# Side-chain replacements in a minibinder for 5-carboxymethyl-2-hydroxymuconate Delta-isomerase

The target was 5-carboxymethyl-2-hydroxymuconate Delta-isomerase from Actinomycetes.

Target sequence: MPHLIIEYTADLDLHPDFDARALLGAGLQAVRDAGVYDMPTAKGRIRPLDVFSLDHPHSGKAFVSVVLRILPGRTVEQRRDTSRAITDAVVATLPAAAAVTVSTEVVEMERESYTKVAVGVRPGTESR

Starting binder sequence: DERRLADQLIRAKRAYRAERDQLEAEYGPGSEPVRELDAVQREELHRQYAEYLEARERRRRRRR

Co-folded model of the target and the binder:
């Protein structure tokens, strides 16, 4: 059950070539292309940060923070390749002139404390 | 000035996205109406962004 969580410094929205929807889509596509994740159950989200701290006052810097939370079962190599692929995909959506740091971490959730329930959906109707 | 220009830019960007979404729903992604909207509106948004950056730079110089 992958959860892709993206946060970014809100000033990026001022840039005409920045598109948070495209950024989230690129991140999700990178997870799909890795080929080791259950994409029908994957959930993505992205939000701006109105309050943030950087080495400012004159830097003009921005950041994008990405976390992919997954259940155990992938190897260290698969997780490393995933974080690299997500980072590259996100960078490709960013304006060329922007000074942006992109950070990506793949985190394993504890299986015994993870609970998921679908409400109003019949189990086993999916077959592909 | 700087704040006003930022607010105007955000509003213009939101309006552009809303119109783009409607054209994509009606004519499809990559259709000519969508491409025409992109060509005109992206140029205007970049002009506004440049104006915003100039206003921001003028404000920073005055604080010295």
């Amino acid at each position: 059950m992958p959860h892709l969580i993206i946060e970014y410094t809100a000033d990026l929205d001022l840039h005409p070539d920045f598109d948070a929807r495209a950024l989230l889509g690129a991140g999700l596509q990178a997870v799909r292309d890795a080929g080791v994740y259950d994409m029908p159950t994957a959930k993505g989200r992205i939000r701006p940060l109105d309050v943030f701290s950087l080495d400012h006052p004159h830097s003009g810097k921005a950041f994008v923070s990405v976390v992919l939370r997954i259940l155990p079962g992938r190897t260290v190599e698969q997780r490393r390749d995933t974080s690299r692929a997500i980072t590259d995909a996100v960078v490709a959506t960013l304006p060329a002139a922007a000074a942006v740091t992109v950070s990506t971490e793949v985190v394993e959730m504890e299986r015994e404390s993870y609970t998921k329930v679908a409400v109003g959906v019949r189990p086993g109707t999916e077959s592909r | 000035d700087e704040r006003r220009l930022a607010d105007q830019l955000i509003r213009a960007k939101r309006a552009y996205r809303a119109e783009r979404d409607q054209l994509e729903a009606e004519y499809g992604p990559g259709s000519e109406p969508v491409r025409e909207l992109d060509a005109v509106q992206r140029e205007e948004l970049h002009r506004q962004y440049a104006e915003y950056l100039e206003a921001r730079e003028r404000r920073r110089r005055r604080r010295r």

All structures and outcomes described here were computed, and none rests on a measurement of binding.

## The Leu14–Pro16 segment of the target and its flanks

According to the prediction, Y49Q made the binder far worse at holding the target than the starting design, which served as the template. Tyr49, on the binder's second helix, had lain against target Leu14, His15 and Pro16. With glutamine there, no reliable pose emerged, suggesting that a polar amide could not replace the ring on this largely nonpolar patch.

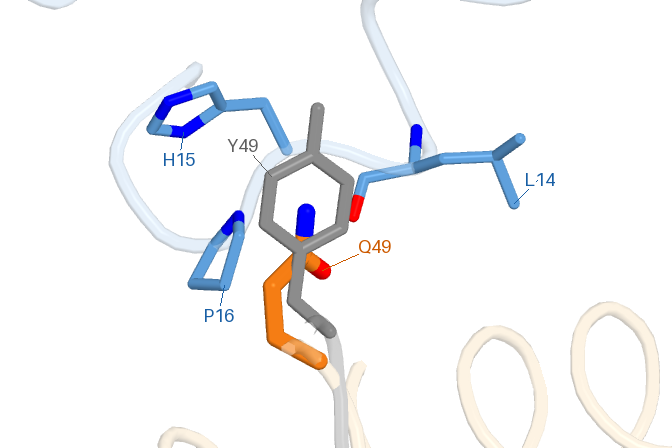
Y49Q overlaid on the earlier pose beside target Leu14, His15 and Pro16, with the old side chain gray, the new one orange and target residues blue. Only one of the repeated predictions is pictured each time, with dashes for its possible hydrogen bonds; the text counts only contacts that most of the models share.

R17M, R42V and H46I together gave what was likely a poorer binder than the template. The binder's Arg17 had hydrogen-bonded to the backbone of target Phe18, while its Arg42 and His46 had made polar contacts with target Asp17. None of the nonpolar substitutes could do this, although Ile46 rested on target His15 and Pro16. The pose shifted, and new contacts with target Asp11 and Lys61 apparently did not compensate.

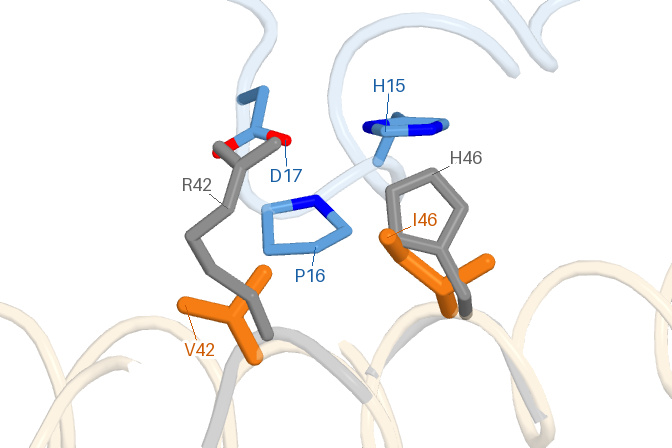
H46I and R42V near target His15, Pro16 and Asp17, with the old binder overlaid on the new pose.

The design carrying D21Y, Y49L and R60F was predicted to be looser than the template. Binder Leu49 covered the same target residues as the tyrosine, and Phe60 reached target Pro57 and His58. Position 21, however, gave up its salt bridge to target Arg21, a plausible cost that could not be separated from the other changes.

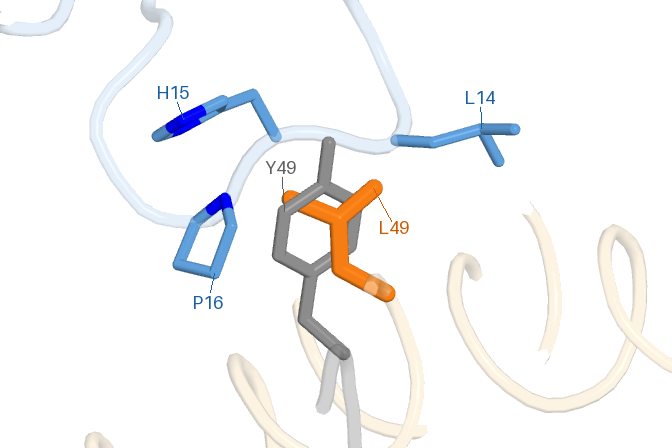
Y49L against target Leu14, His15 and Pro16.

When the binder took on A6F, the modelled result was a large loss of binding. Both alanine and phenylalanine at this first-helix position touched target Leu14, so the contacts alone offered no explanation. The ring may have been too bulky for a site already shared with several other binder side chains.

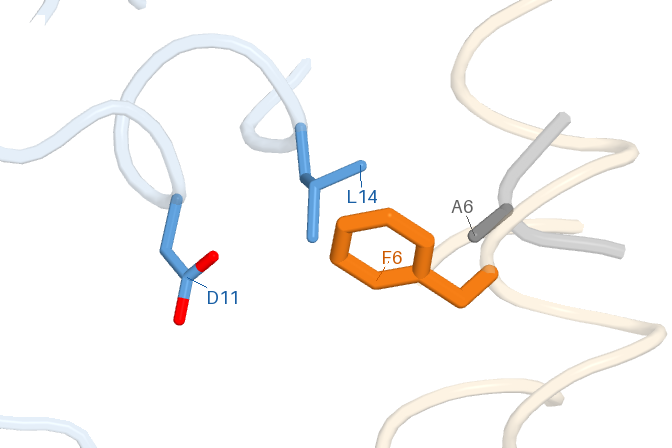
A6F beside target Asp11 and Leu14.

Following R17H, D21Y and R60Q, the binder was expected to bind less tightly than the template. Its His17 leaned on target Asp19 in place of arginine's hydrogen bond to the Phe18 backbone, and its Tyr21 only grazed target Arg21, the former salt-bridge partner. Position 60 had no lasting contact before or after, so the lost polar interactions were the likelier cause.

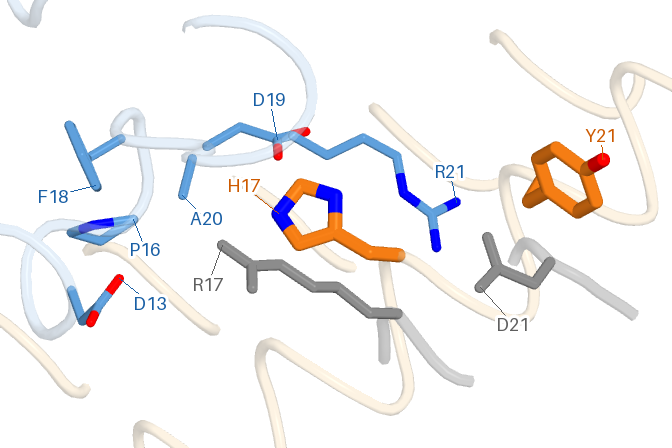
R17H and D21Y near target Phe18, Asp19 and Arg21.

Once I10L was made, the binder was predicted to grip the target more tightly, and this design became the template. Leucine, like isoleucine, sat on the first helix against target Asp13 and Leu14, so no new partner accounted for the gain. Leucine branches farther from the backbone and generally favors helices more, either of which might have improved the fit.

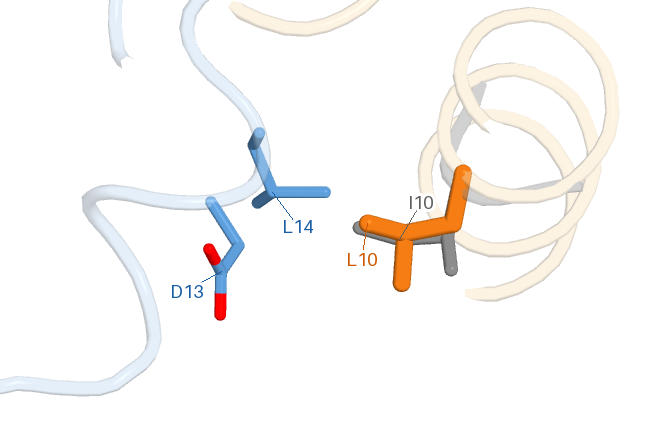
I10L against target Asp13 and Leu14.

## The C-terminal half of the binder's second helix

By prediction, L53Y left the binder worse at holding the target than the I10L template. Neither side chain made a persistent target contact in this pose. Binder Lys13 lost its packing against target Pro16, but how the replacement brought that about was unclear.

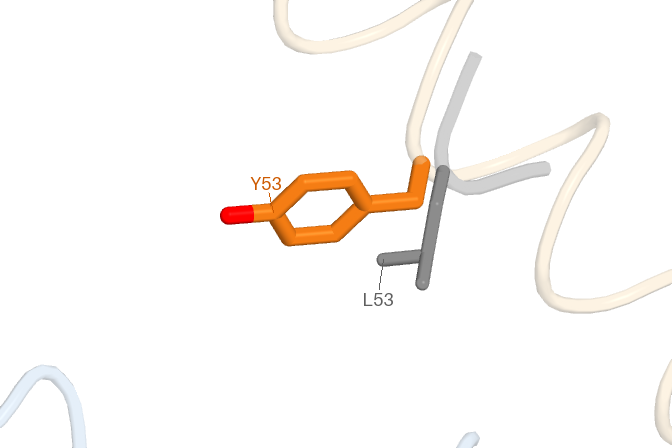
L53Y, with no target residue near enough to be drawn.

R60E yielded a binder likely on par with the template and was not kept. In the template, binder Arg60 lay against target His58 and hydrogen-bonded to its backbone, whereas glutamate merely brushed target Lys61. That the charge could be reversed so cheaply suggested that this peripheral contact contributed little.

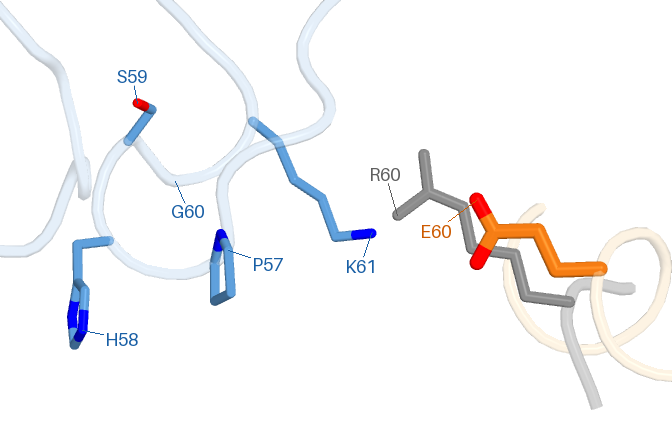
R60E beside the target segment from Pro57 to Lys61.

The combination of Y52F, L53Y and R60F was computed to be looser than the template. Binder Phe52 preserved the packing on target Leu14, while Tyr53 skimmed target Ser59 and Phe60 settled against it, giving up the hydrogen bond to His58. Binder Arg56 also gained a salt bridge to target Asp11. These modest changes did not clearly explain the decline, although L53Y had already been unfavorable alone.

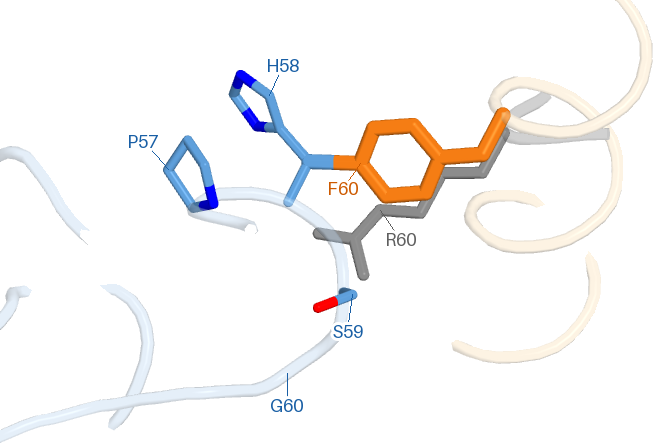
R60F beside target Pro57, His58, Ser59 and Gly60.

With L45F, Y49L and R60F, the predicted result was a large loss of binding. Binder Phe45 kept leucine's contact with target Pro16, the smaller Leu49 reached only Leu14 and His15, and Phe60 moved onto Pro57. The pose shifted, bringing binder Tyr52 to target Asp11. Meanwhile, the first helix lost contacts from Leu10 to target Asp13 and from Arg17 to target Phe18 and Asp19, apparently without adequate return.

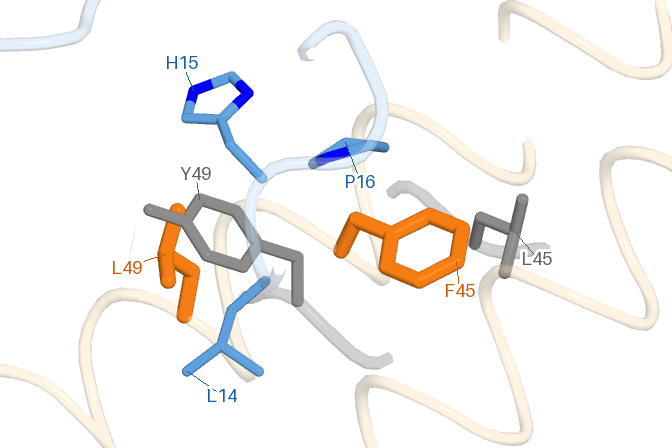
Y49L and L45F against target Leu14, His15 and Pro16.

Following L45F, Y49L and L53Y, the binder was expected to bind more tightly, and all three replacements passed into a new template. Phe45 and Leu49 packed as in the preceding design, and the pose again shifted. This time binder Tyr53 hydrogen-bonded to target Asp11 and His15 and lay against Asp11 and Lys61, where leucine had made no lasting contact. Binder Tyr16 gained target Pro16 and Tyr52 gained Asp11, while the Arg17 bond to target Phe18, the Asp21 salt bridge and the packing of His46 on Pro16 were lost.

The replacements appeared to depend on one another. Tyr53 had been unproductive in the earlier pose, and its hydroxyl may have reached its partners only once positions 45 and 49 had reseated the helix. The preceding design also differed at position 60, so the comparison did not isolate the tyrosine.

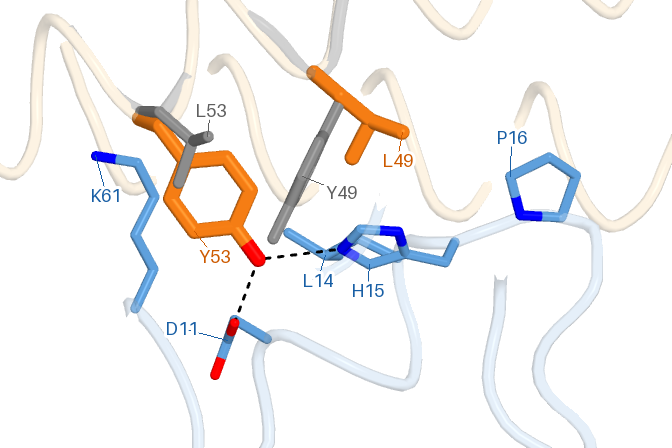
Y49L and L53Y among target Asp11, Leu14, His15, Pro16 and Lys61, with the old binder overlaid on the new pose.

Once L49E, Y52E and R63M were made, the modelled grip was far looser than the template's. Binder Leu49 and Tyr52 had both covered target Leu14. The glutamates left that site as the binder adopted a different pose, with Glu49 against target Lys61 and Ala99, while position 63 stayed unengaged. Negative charges were probably unwelcome over a leucine flanked by target Asp11 and Asp13.

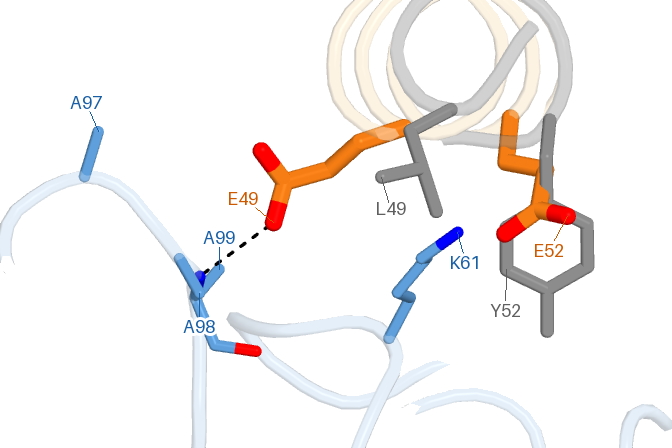
L49E and Y52E near target Lys61 and Ala97 to Ala99, with the old binder overlaid on the new pose.

The prediction for L9M, Y53F and R56Y was a binder far worse at holding the target. Its Met9 maintained the packing on target Leu14, but Phe53, lacking a hydroxyl, lost the bonds to target Asp11 and His15 and retained only Lys61. In the template, binder Arg56 had formed a salt bridge with target Asp11, lain against Phe52 and bonded to the Lys61 backbone; tyrosine hardly reached Phe52. Dismantling this polar network was the probable cause, despite a new hydrogen bond from binder Tyr52 to Asp11.

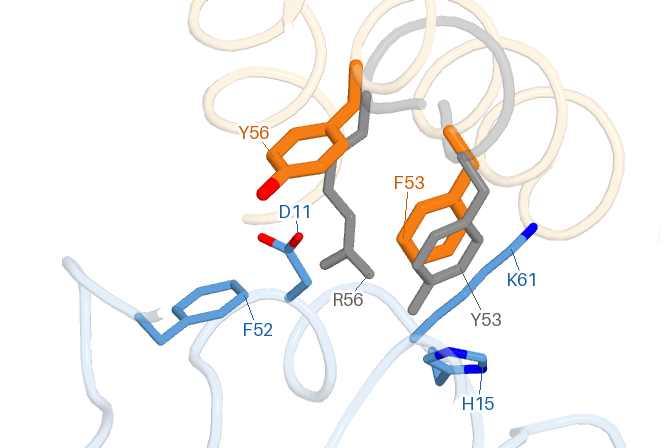
Y53F and R56Y among target Asp11, His15, Phe52 and Lys61.

## The first helix and the margins of the interface

L10K, R17Y and R60Q produced what was likely a much poorer binder than the template. Binder Lys10 still met target Leu14 but no longer Asp13. Tyr17 packed against target Pro16 and bonded to its backbone, whereas arginine had only grazed Asp19, and binder Tyr16 lost its own contact with that proline. Gln60 dropped arginine's bond to the backbone of target Leu54. A charge beside Leu14 and competition for Pro16 were both plausible costs.

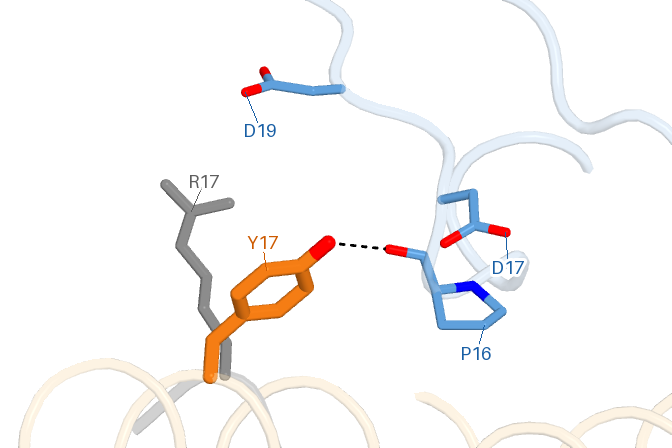
R17Y near target Pro16, Asp17 and Asp19.

The design with R42H, R60F and R63A was predicted to be tighter and became the template. Binder Arg42 had no stable partner in the shifted pose, whereas the shorter histidine lay against target Pro16 and hydrogen-bonded to Asp17. Phe60 traded the bond to target Leu54 for a glancing contact with Phe52, and position 63 remained free. His42 offered the most direct explanation, though it was never tested alone.

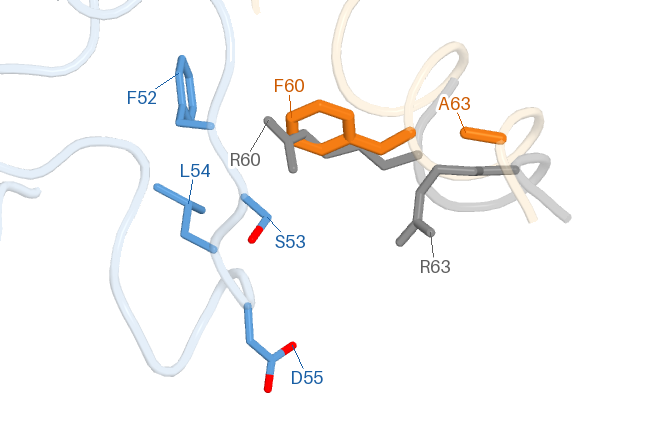
R60F and R63A near target Phe52, Ser53, Leu54 and Asp55.

When the binder took on Q8E, L37Y and E54A, the computed result was essentially no change in binding, and the template was retained. None of these positions engaged the target consistently before or after, which fitted their tolerance of changes in charge and size.

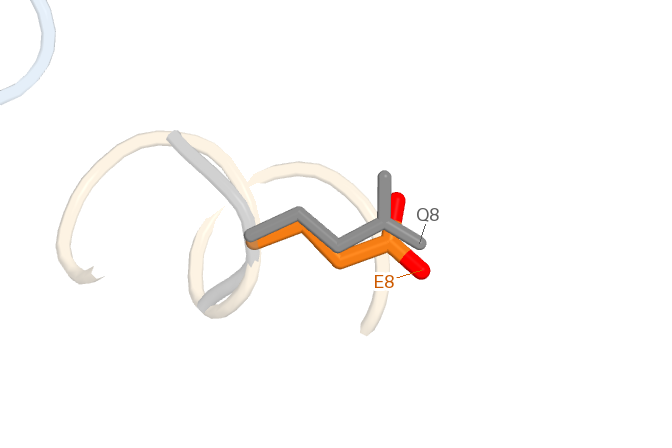
Q8E, with no target residue near enough to be drawn.

Following K13L, R17L and L49S, the binder was expected to bind far less tightly than the template. Its Lys13 had hydrogen-bonded to the backbone of target Asp13, His15 and Phe18, its Arg17 had paired with Asp19, and its Leu49 had covered Leu14 and His15. In the different pose that resulted, both new leucines lay against target Phe52 and Ser49 had no regular partner. Polar anchoring and nonpolar packing were removed together, so their shares of the loss could not be distinguished.

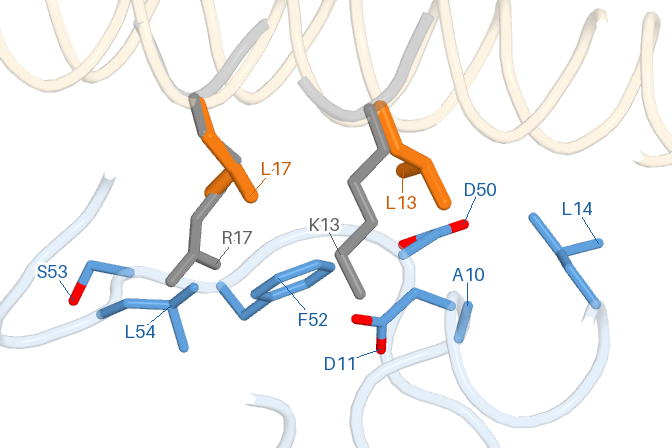
K13L and R17L near target Asp11, Leu14, Phe52 and Leu54, with the old binder overlaid on the new pose.

## The resulting complex

The best design carried I10L, R42H, L45F, Y49L, L53Y, R60F and R63A. It was predicted to bind far better than the starting design, through a confidently modelled interface.

Final binder sequence: DERRLADQLLRAKRAYRAERDQLEAEYGPGSEPVRELDAVQHEEFHRQLAEYYEARERRFRRAR

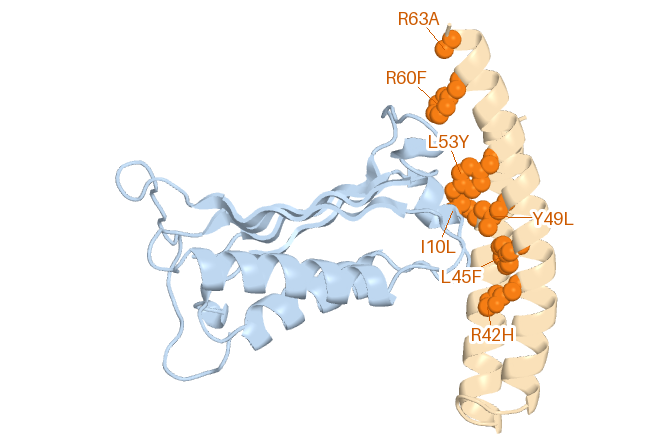
The whole final complex, with the target pale blue, the binder pale orange and side chains that differ from the start shown as orange spheres.

## What the target wants from a binder

The predictions favored a nonpolar enclosure around target Leu14, built from binder Ala6, Leu9, Leu10, Leu49 and Tyr52. Position 6 did better small than aromatic, and leucine surpassed isoleucine at position 10. Position 49 accepted tyrosine or, with suitable neighbors, leucine, while every design with a polar residue there fared far worse. Target Pro16 was covered by the rings of binder Tyr16, His42 and Phe45.

Around this core, the favored designs supplied specific polar partners. Binder Lys13 bonded to the target backbone at Asp13, His15 and Phe18, Arg17 paired with target Asp19, and His42 bonded to Asp17. On the other flank, the Tyr53 hydroxyl and the Arg56 charge engaged target Asp11, although Tyr53 appeared useful only alongside Phe45 and Leu49. Binder positions 8, 37, 54, 60 and 63 seemed to matter little.

The predictions disfavored added bulk at position 6, charged side chains around target Leu14, and combinations that removed the polar anchors at binder positions 13, 17, 53 and 56. Because most of those anchors were changed in groups, the evidence supported the arrangement as a whole more firmly than any one of them.